# Fitting a minibinder to a TetR-family regulator

How can a small protein grip a surface where oily side chains lie among charged ones? Burying nonpolar surface is favorable, but stripping water from a charge is costly unless a partner compensates. This is the problem that a TetR-family transcriptional regulator poses for a 63-residue minibinder that meets it with two helices.

Target sequence: MGHREDLLEGAKRCLLDKGFVRTTARDIVKESGTNLASIGYHYGSKDKLLAEAYVSLVEGLSDDFTPAAGTAGATEPGSLDRFQEVWSNIIDTMQQPDSLWRLSMEIVAMGDQLPTVRDHLAEAQREAGRGIIPLFLGGREEDVPEDDVDTVGQFYNALMTGLICQHVFDPTTAPTAQQLTEGFRRVIAASKP

Starting binder: QYGYSKKSWRRFLYEFFAFLTSRILAVLIENVDDDDEETKELIRIARFALEILYERIRETAKE

A model of the two together, with the target as the first chain:
Amino acid sequence: MGHREDLLEGAKRCLLDKGFVRTTARDIVKESGTNLASIGYHYGSKDKLLAEAYVSLVEGLSDDFTPAAGTAGATEPGSLDRFQEVWSNIIDTMQQPDSLWRLSMEIVAMGDQLPTVRDHLAEAQREAGRGIIPLFLGGREEDVPEDDVDTVGQFYNALMTGLICQHVFDPTTAPTAQQLTEGFRRVIAASKP
Amino acid sequence: QYGYSKKSWRRFLYEFFAFLTSRILAVLIENVDDDDEETKELIRIARFALEILYERIRETAKE
């Protein structure tokens, strides 16, 4: 375990606590238990370290969504238990202060003002659906039919966006994964062919 | 097969946050004044982050 890894983890904690601008080199050194010279030696500058920390937080989101090791045998793909487990993991990432999801809501709201940004964001949203379907239903991303991307994927996207919005607005009234799953079950039970 | 799903999420997240970061950068550049050291710092960080995210995207494309 070297100072490079300690610096990265300390910078990530500082970003989540204070954001980019208010995080100083001294904050990072204090949080990581390292020294000022280590930043220059390992990363070249605070700005580069913070950029690396930001990307590392993005990587961590994929780990947070994935069922824990050993739980793949605990819930079946396509089951309501899997639905609840995956949403629980996702909702957990929304409850951290200054979450990256707050940034995503701000950019979505601004997208209408810049048509090129709106087009890119719409495509990213669609690809998000393709990427998350296997977490719920199993299988490989490349095997997901386009019809599923446009239906099931968009359904998950709508839930994701709504949950982010609810957690940003008021985390104390936002639904839990259990409430979300029970709501879904009741809607299905009330639906008749 | 968790590694396969994890790769898919990682690729999506890199693409999404590269787009988000590029949007933030454009807004920052349009709004920066000569005396706004705070915004200049964010511009530098966003550029570094985009370089890293694009490198990650290229790496997943080789898989």

All structures and outcomes here are model predictions, and experiments might show something different. Each design edits the template, the best binder so far, and is compared with it.

## p.Ile24Gly

Does p.Ile24Gly weaken or strengthen binding? It is predicted to weaken it greatly. In the binder's first helix, Ile24 rests against target Ile107, and with glycine no reliable complex emerges. Removing the side chain probably costs both a hydrophobic contact and helix stability.

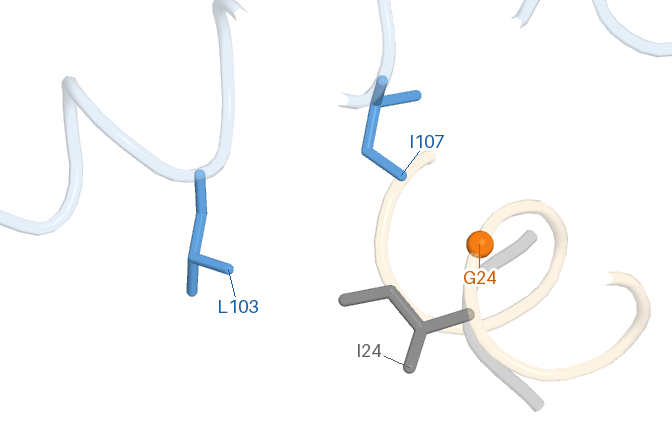
Position 24 near target Leu103 and Ile107, with p.Ile24Gly overlaid on the template's pose (old side chain gray, new orange, target blue). Dashes in these pictures mark polar contacts in a single prediction; some don't hold up in repeat predictions, and the text doesn't count them.

## p.Trp9Met

What does p.Trp9Met do to affinity? Predicted affinity falls sharply. Binder Trp9, in the first helix, lies against target Phe65, Gly131, Ile132 and Leu135. The methionine variant cannot be placed with confidence, suggesting that a slim, flexible chain is a poor substitute for the broad indole ring.

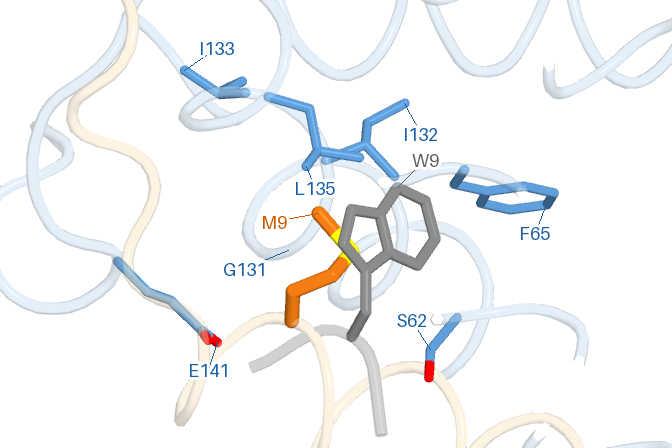
The p.Trp9Met variant overlaid on the template's pose, near target Phe65, Ile132 and Leu135.

## p.Ile52Leu

Would binding suffer with p.Ile52Leu? No, it is expected to hold steady. Either isomer, on the binder's second helix, touches target Ala51, Glu52 and Val55, so the position of the branch seems unimportant. The template keeps isoleucine.

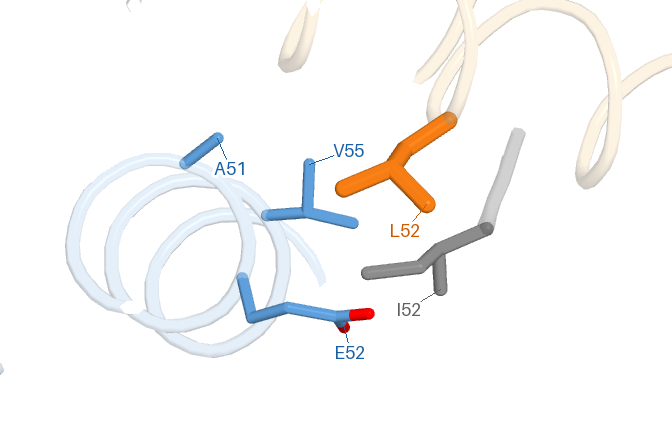
The p.Ile52Leu edit beside target Ala51, Glu52 and Val55.

## p.Leu13Tyr

Is p.Leu13Tyr predicted to give the better binder? Yes, by a wide margin. In the first helix, tyrosine keeps leucine's contacts with target Leu61 and Ser62 and also reaches Trp101, plausibly filling space that leucine leaves empty.

The pose shifts too. Binder Tyr4 gains a hydrogen bond to target Glu85, and binder Trp9 trades target Ile132 for Val86 and Asn89, so the benefit may extend beyond the new ring. This design becomes the template.

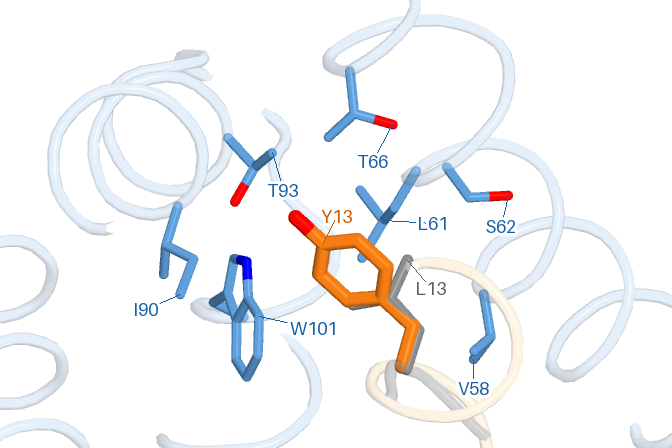
The p.Leu13Tyr edit near target Leu61, Ser62 and Trp101, with the old binder overlaid on the new pose.

## p.Leu20Phe

Would p.Leu20Phe make a stronger or a weaker candidate? Weaker, the prediction suggests. Binder Leu20, in the first helix, leans on target Trp101, whereas phenylalanine meets Ser104 and Ile164 instead. The rigid ring perhaps cannot settle where leucine fits.

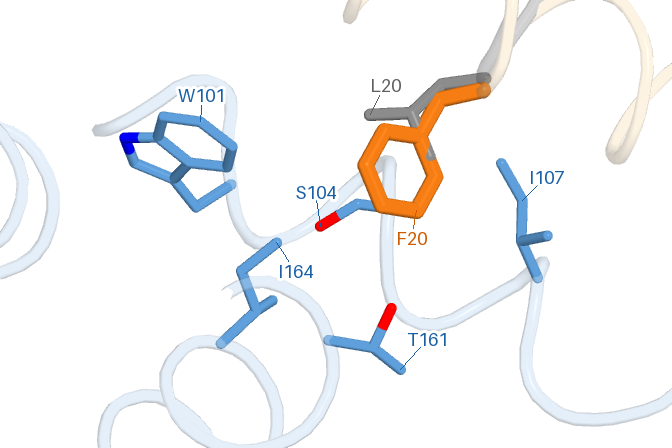
The p.Leu20Phe edit among target Trp101, Ser104 and Ile164.

## p.Phe19Gln

Does p.Phe19Gln strengthen or weaken binding? It weakens predicted binding. Glutamine retains this first-helix position's contacts with target Ala124 and Gln125 and adds Ala128, but binder Leu20 loses target Trp101. An amide probably covers this patch less effectively than a flat aromatic face.

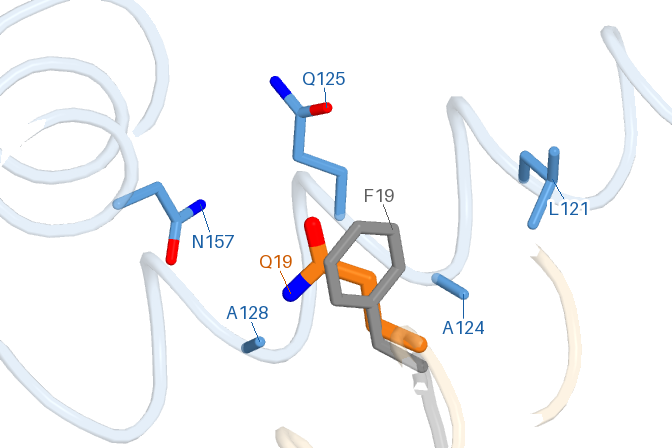
The p.Phe19Gln edit beside target Ala124, Gln125 and Ala128.

## p.Lys6Phe + p.Glu41Phe

How does affinity respond to p.Lys6Phe + p.Glu41Phe? Computed affinity decreases. Binder Lys6, in the first helix, gives up its salt bridge with target Asp63, and its replacement touches Leu135. In the second helix, binder Glu41 loses its salt bridge with target Lys46, and the new ring meets Phe20, Val21, Lys46 and Asp47.

The pose moves, and binder Tyr4 loses its hydrogen bond to target Glu85. Covering charges with rings may be costly, but the two edits' effects cannot be separated.

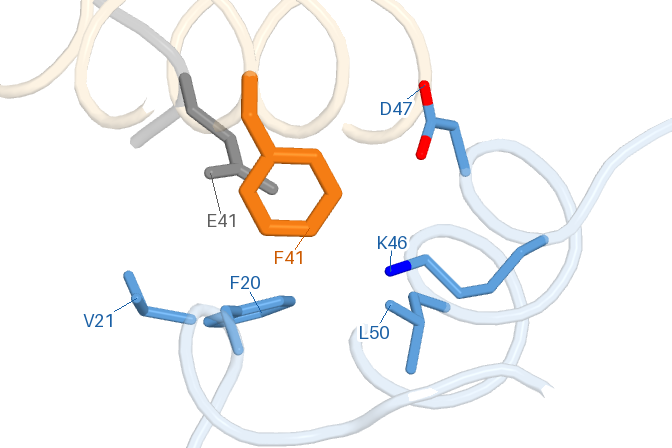
The p.Glu41Phe edit near target Phe20, Val21, Lys46 and Asp47.

## p.Ala49Thr

If p.Ala49Thr is made, does binding suffer? Yes, according to the prediction. Binder Ala49, in the second helix, nestles against target Ala51 and Tyr54, while threonine keeps only Tyr54. A branched, polar side chain may fit awkwardly where helices approach closely.

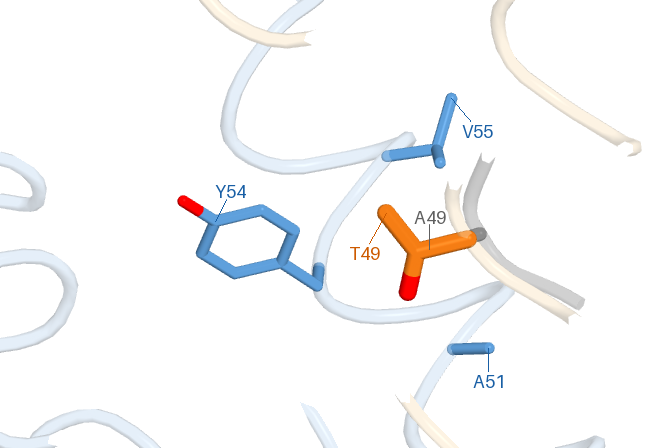
The p.Ala49Thr edit beside target Ala51, Tyr54 and Val55.

## p.Phe12Leu

Is the p.Phe12Leu variant the better binder? No, it is predicted to be worse. From the first helix, binder Phe12 reaches target Ile90, Ile132, Leu135 and Met160. Leucine loses Ile90 and Met160, so this hydrophobic pocket apparently needs more bulk to fill it.

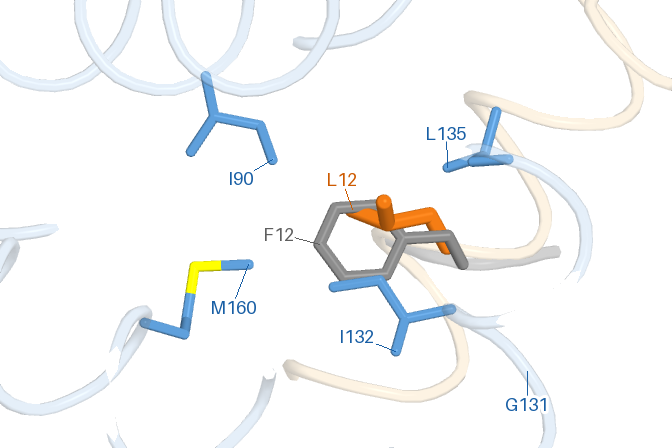
The p.Phe12Leu edit among target Ile90, Ile132, Leu135 and Met160.

## p.Val27His

Is p.Val27His a stronger or a weaker candidate? Far weaker, as modelled. Binder Val27, late in the first helix, sits against Gly111 in a target loop, and histidine leaves no convincing pose. Glycine lets a neighbor come close to the backbone, where a larger, polar ring may not fit.

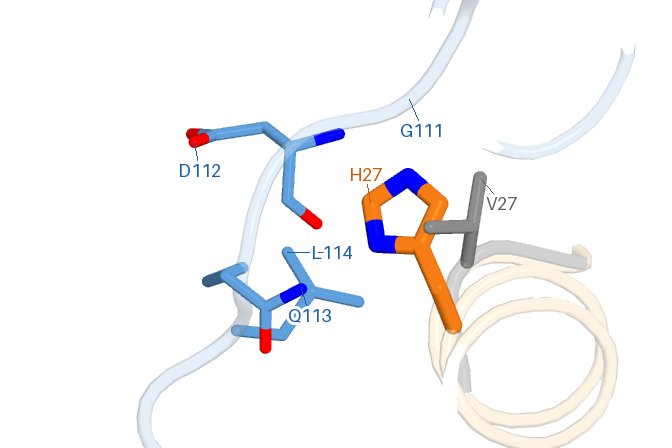
The p.Val27His variant overlaid on the template's pose, beside target Gly111 through Leu114.

## p.Phe19Leu + p.Ile45Arg

Does p.Phe19Leu + p.Ile45Arg weaken or strengthen binding? The pair is predicted to weaken it severely, and no dependable complex forms. Binder Phe19 loses the ring that covers target Ala124 and Gln125. On the second helix, binder Ile45, which touches target Phe20, Asp47, Leu50 and Ala51, becomes long and charged. Arginine may suit that mostly nonpolar patch poorly despite Asp47, but either edit could be responsible.

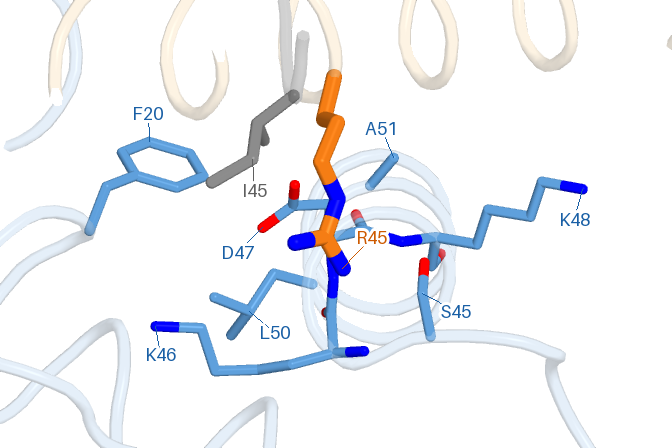
The p.Ile45Arg edit near target Phe20, Asp47, Leu50 and Ala51, with the variant overlaid on the template's pose.

## p.Phe12Lys

What effect does p.Phe12Lys have on affinity? A steep drop is predicted, with the binder's placement left uncertain. Binder Phe12 occupies the pocket lined by target Ile90, Ile132, Leu135 and Met160. Like leucine, lysine lacks the ring's bulk, and it presumably adds the cost of burying a charge.

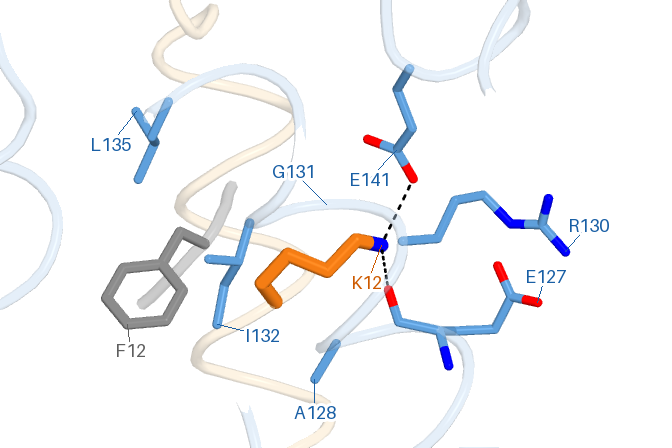
The p.Phe12Lys edit near target Gly131, Ile132 and Leu135.

## p.Glu41Ser

Would p.Glu41Ser harm binding? No, predicted binding improves. Binder Glu41 pairs with target Lys46 but also lies near the like charge of Asp47. Serine gives up the salt bridge and hydrogen-bonds to Asp47. Turning repulsion into attraction with a small polar group, which phenylalanine could not offer, probably explains the gain. The edit joins p.Leu13Tyr in the template.

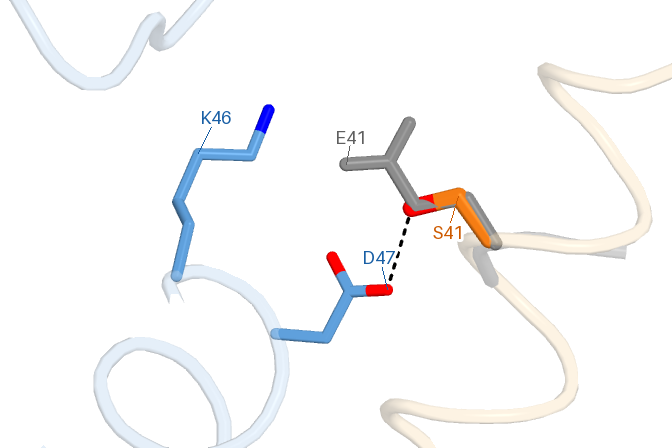
The p.Glu41Ser edit beside target Lys46 and Asp47.

## p.Lys6Pro + p.Phe16Tyr

Is p.Lys6Pro + p.Phe16Tyr predicted to bind better? Yes, it is. Binder position 6 exchanges its salt bridge with target Asp63 for a glancing contact with Thr66. Further along the first helix, Tyr16 keeps phenylalanine's contacts with target Trp101, Ala128, Met160 and Ile164, and binder Phe19 gains target Leu121 and Ala128.

Proline might steady the start of the helix, but the contacts give no clear explanation, and neither edit is tested alone. Both enter the template.

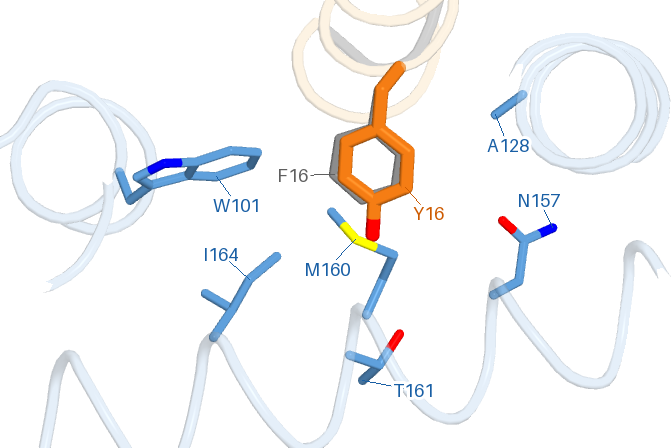
The p.Phe16Tyr edit among target Trp101, Ala128, Met160 and Ile164.

## p.Ala26Lys

Would p.Ala26Lys give a stronger or a weaker candidate? A weaker one is expected. Binder Ala26, late in the first helix, touches target Pro115, while lysine meets Thr116 and Val117 instead. It may be trading a snug fit for a charge with no partner.

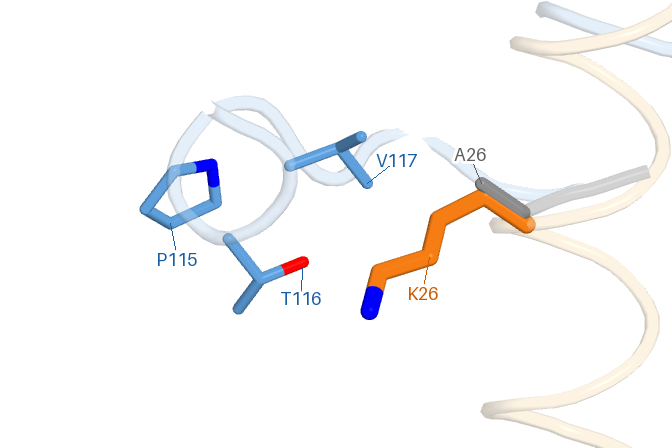
The p.Ala26Lys edit beside target Pro115, Thr116 and Val117.

## What this target wants from a binder

The best design carries p.Lys6Pro + p.Leu13Tyr + p.Phe16Tyr + p.Glu41Ser. It is predicted to bind far better than the starting binder, with a confidently modelled interface.

Final binder: QYGYSPKSWRRFYYEYFAFLTSRILAVLIENVDDDDEETKSLIRIARFALEILYERIRETAKE

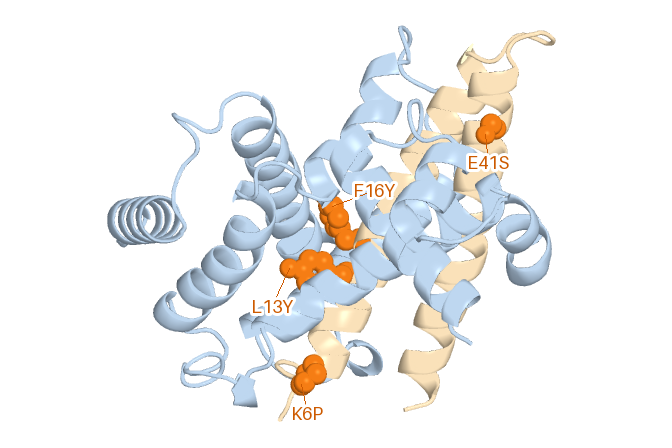
The final complex, with the target pale blue, the binder pale orange and side chains changed from the start as orange spheres.

The predictions favor an aromatic-rich first helix. Binder Trp9 and Phe12 cover the hydrophobic region around target Ile90 and Leu135, binder Tyr13, Tyr16 and Phe17 gather around target Trp101, and binder Phe19 lies over target Ala124. Further along, they favor aliphatic side chains at binder Leu20 and Ile24, and compact ones at Ala26 and Val27, facing a target loop.

On the binder's second helix, they favor a small hydrogen-bond donor at 41, beside target Asp47, and alanine at 49. Position 52 accepts isoleucine or leucine, while the case for Ile45, like that for Pro6 and Tyr16, rests on paired edits.

The predictions disfavor shrinking the aromatic anchors, putting charge into the hydrophobic pocket, crowding close contacts and placing an acid beside target Asp47, even when that acid makes a salt bridge.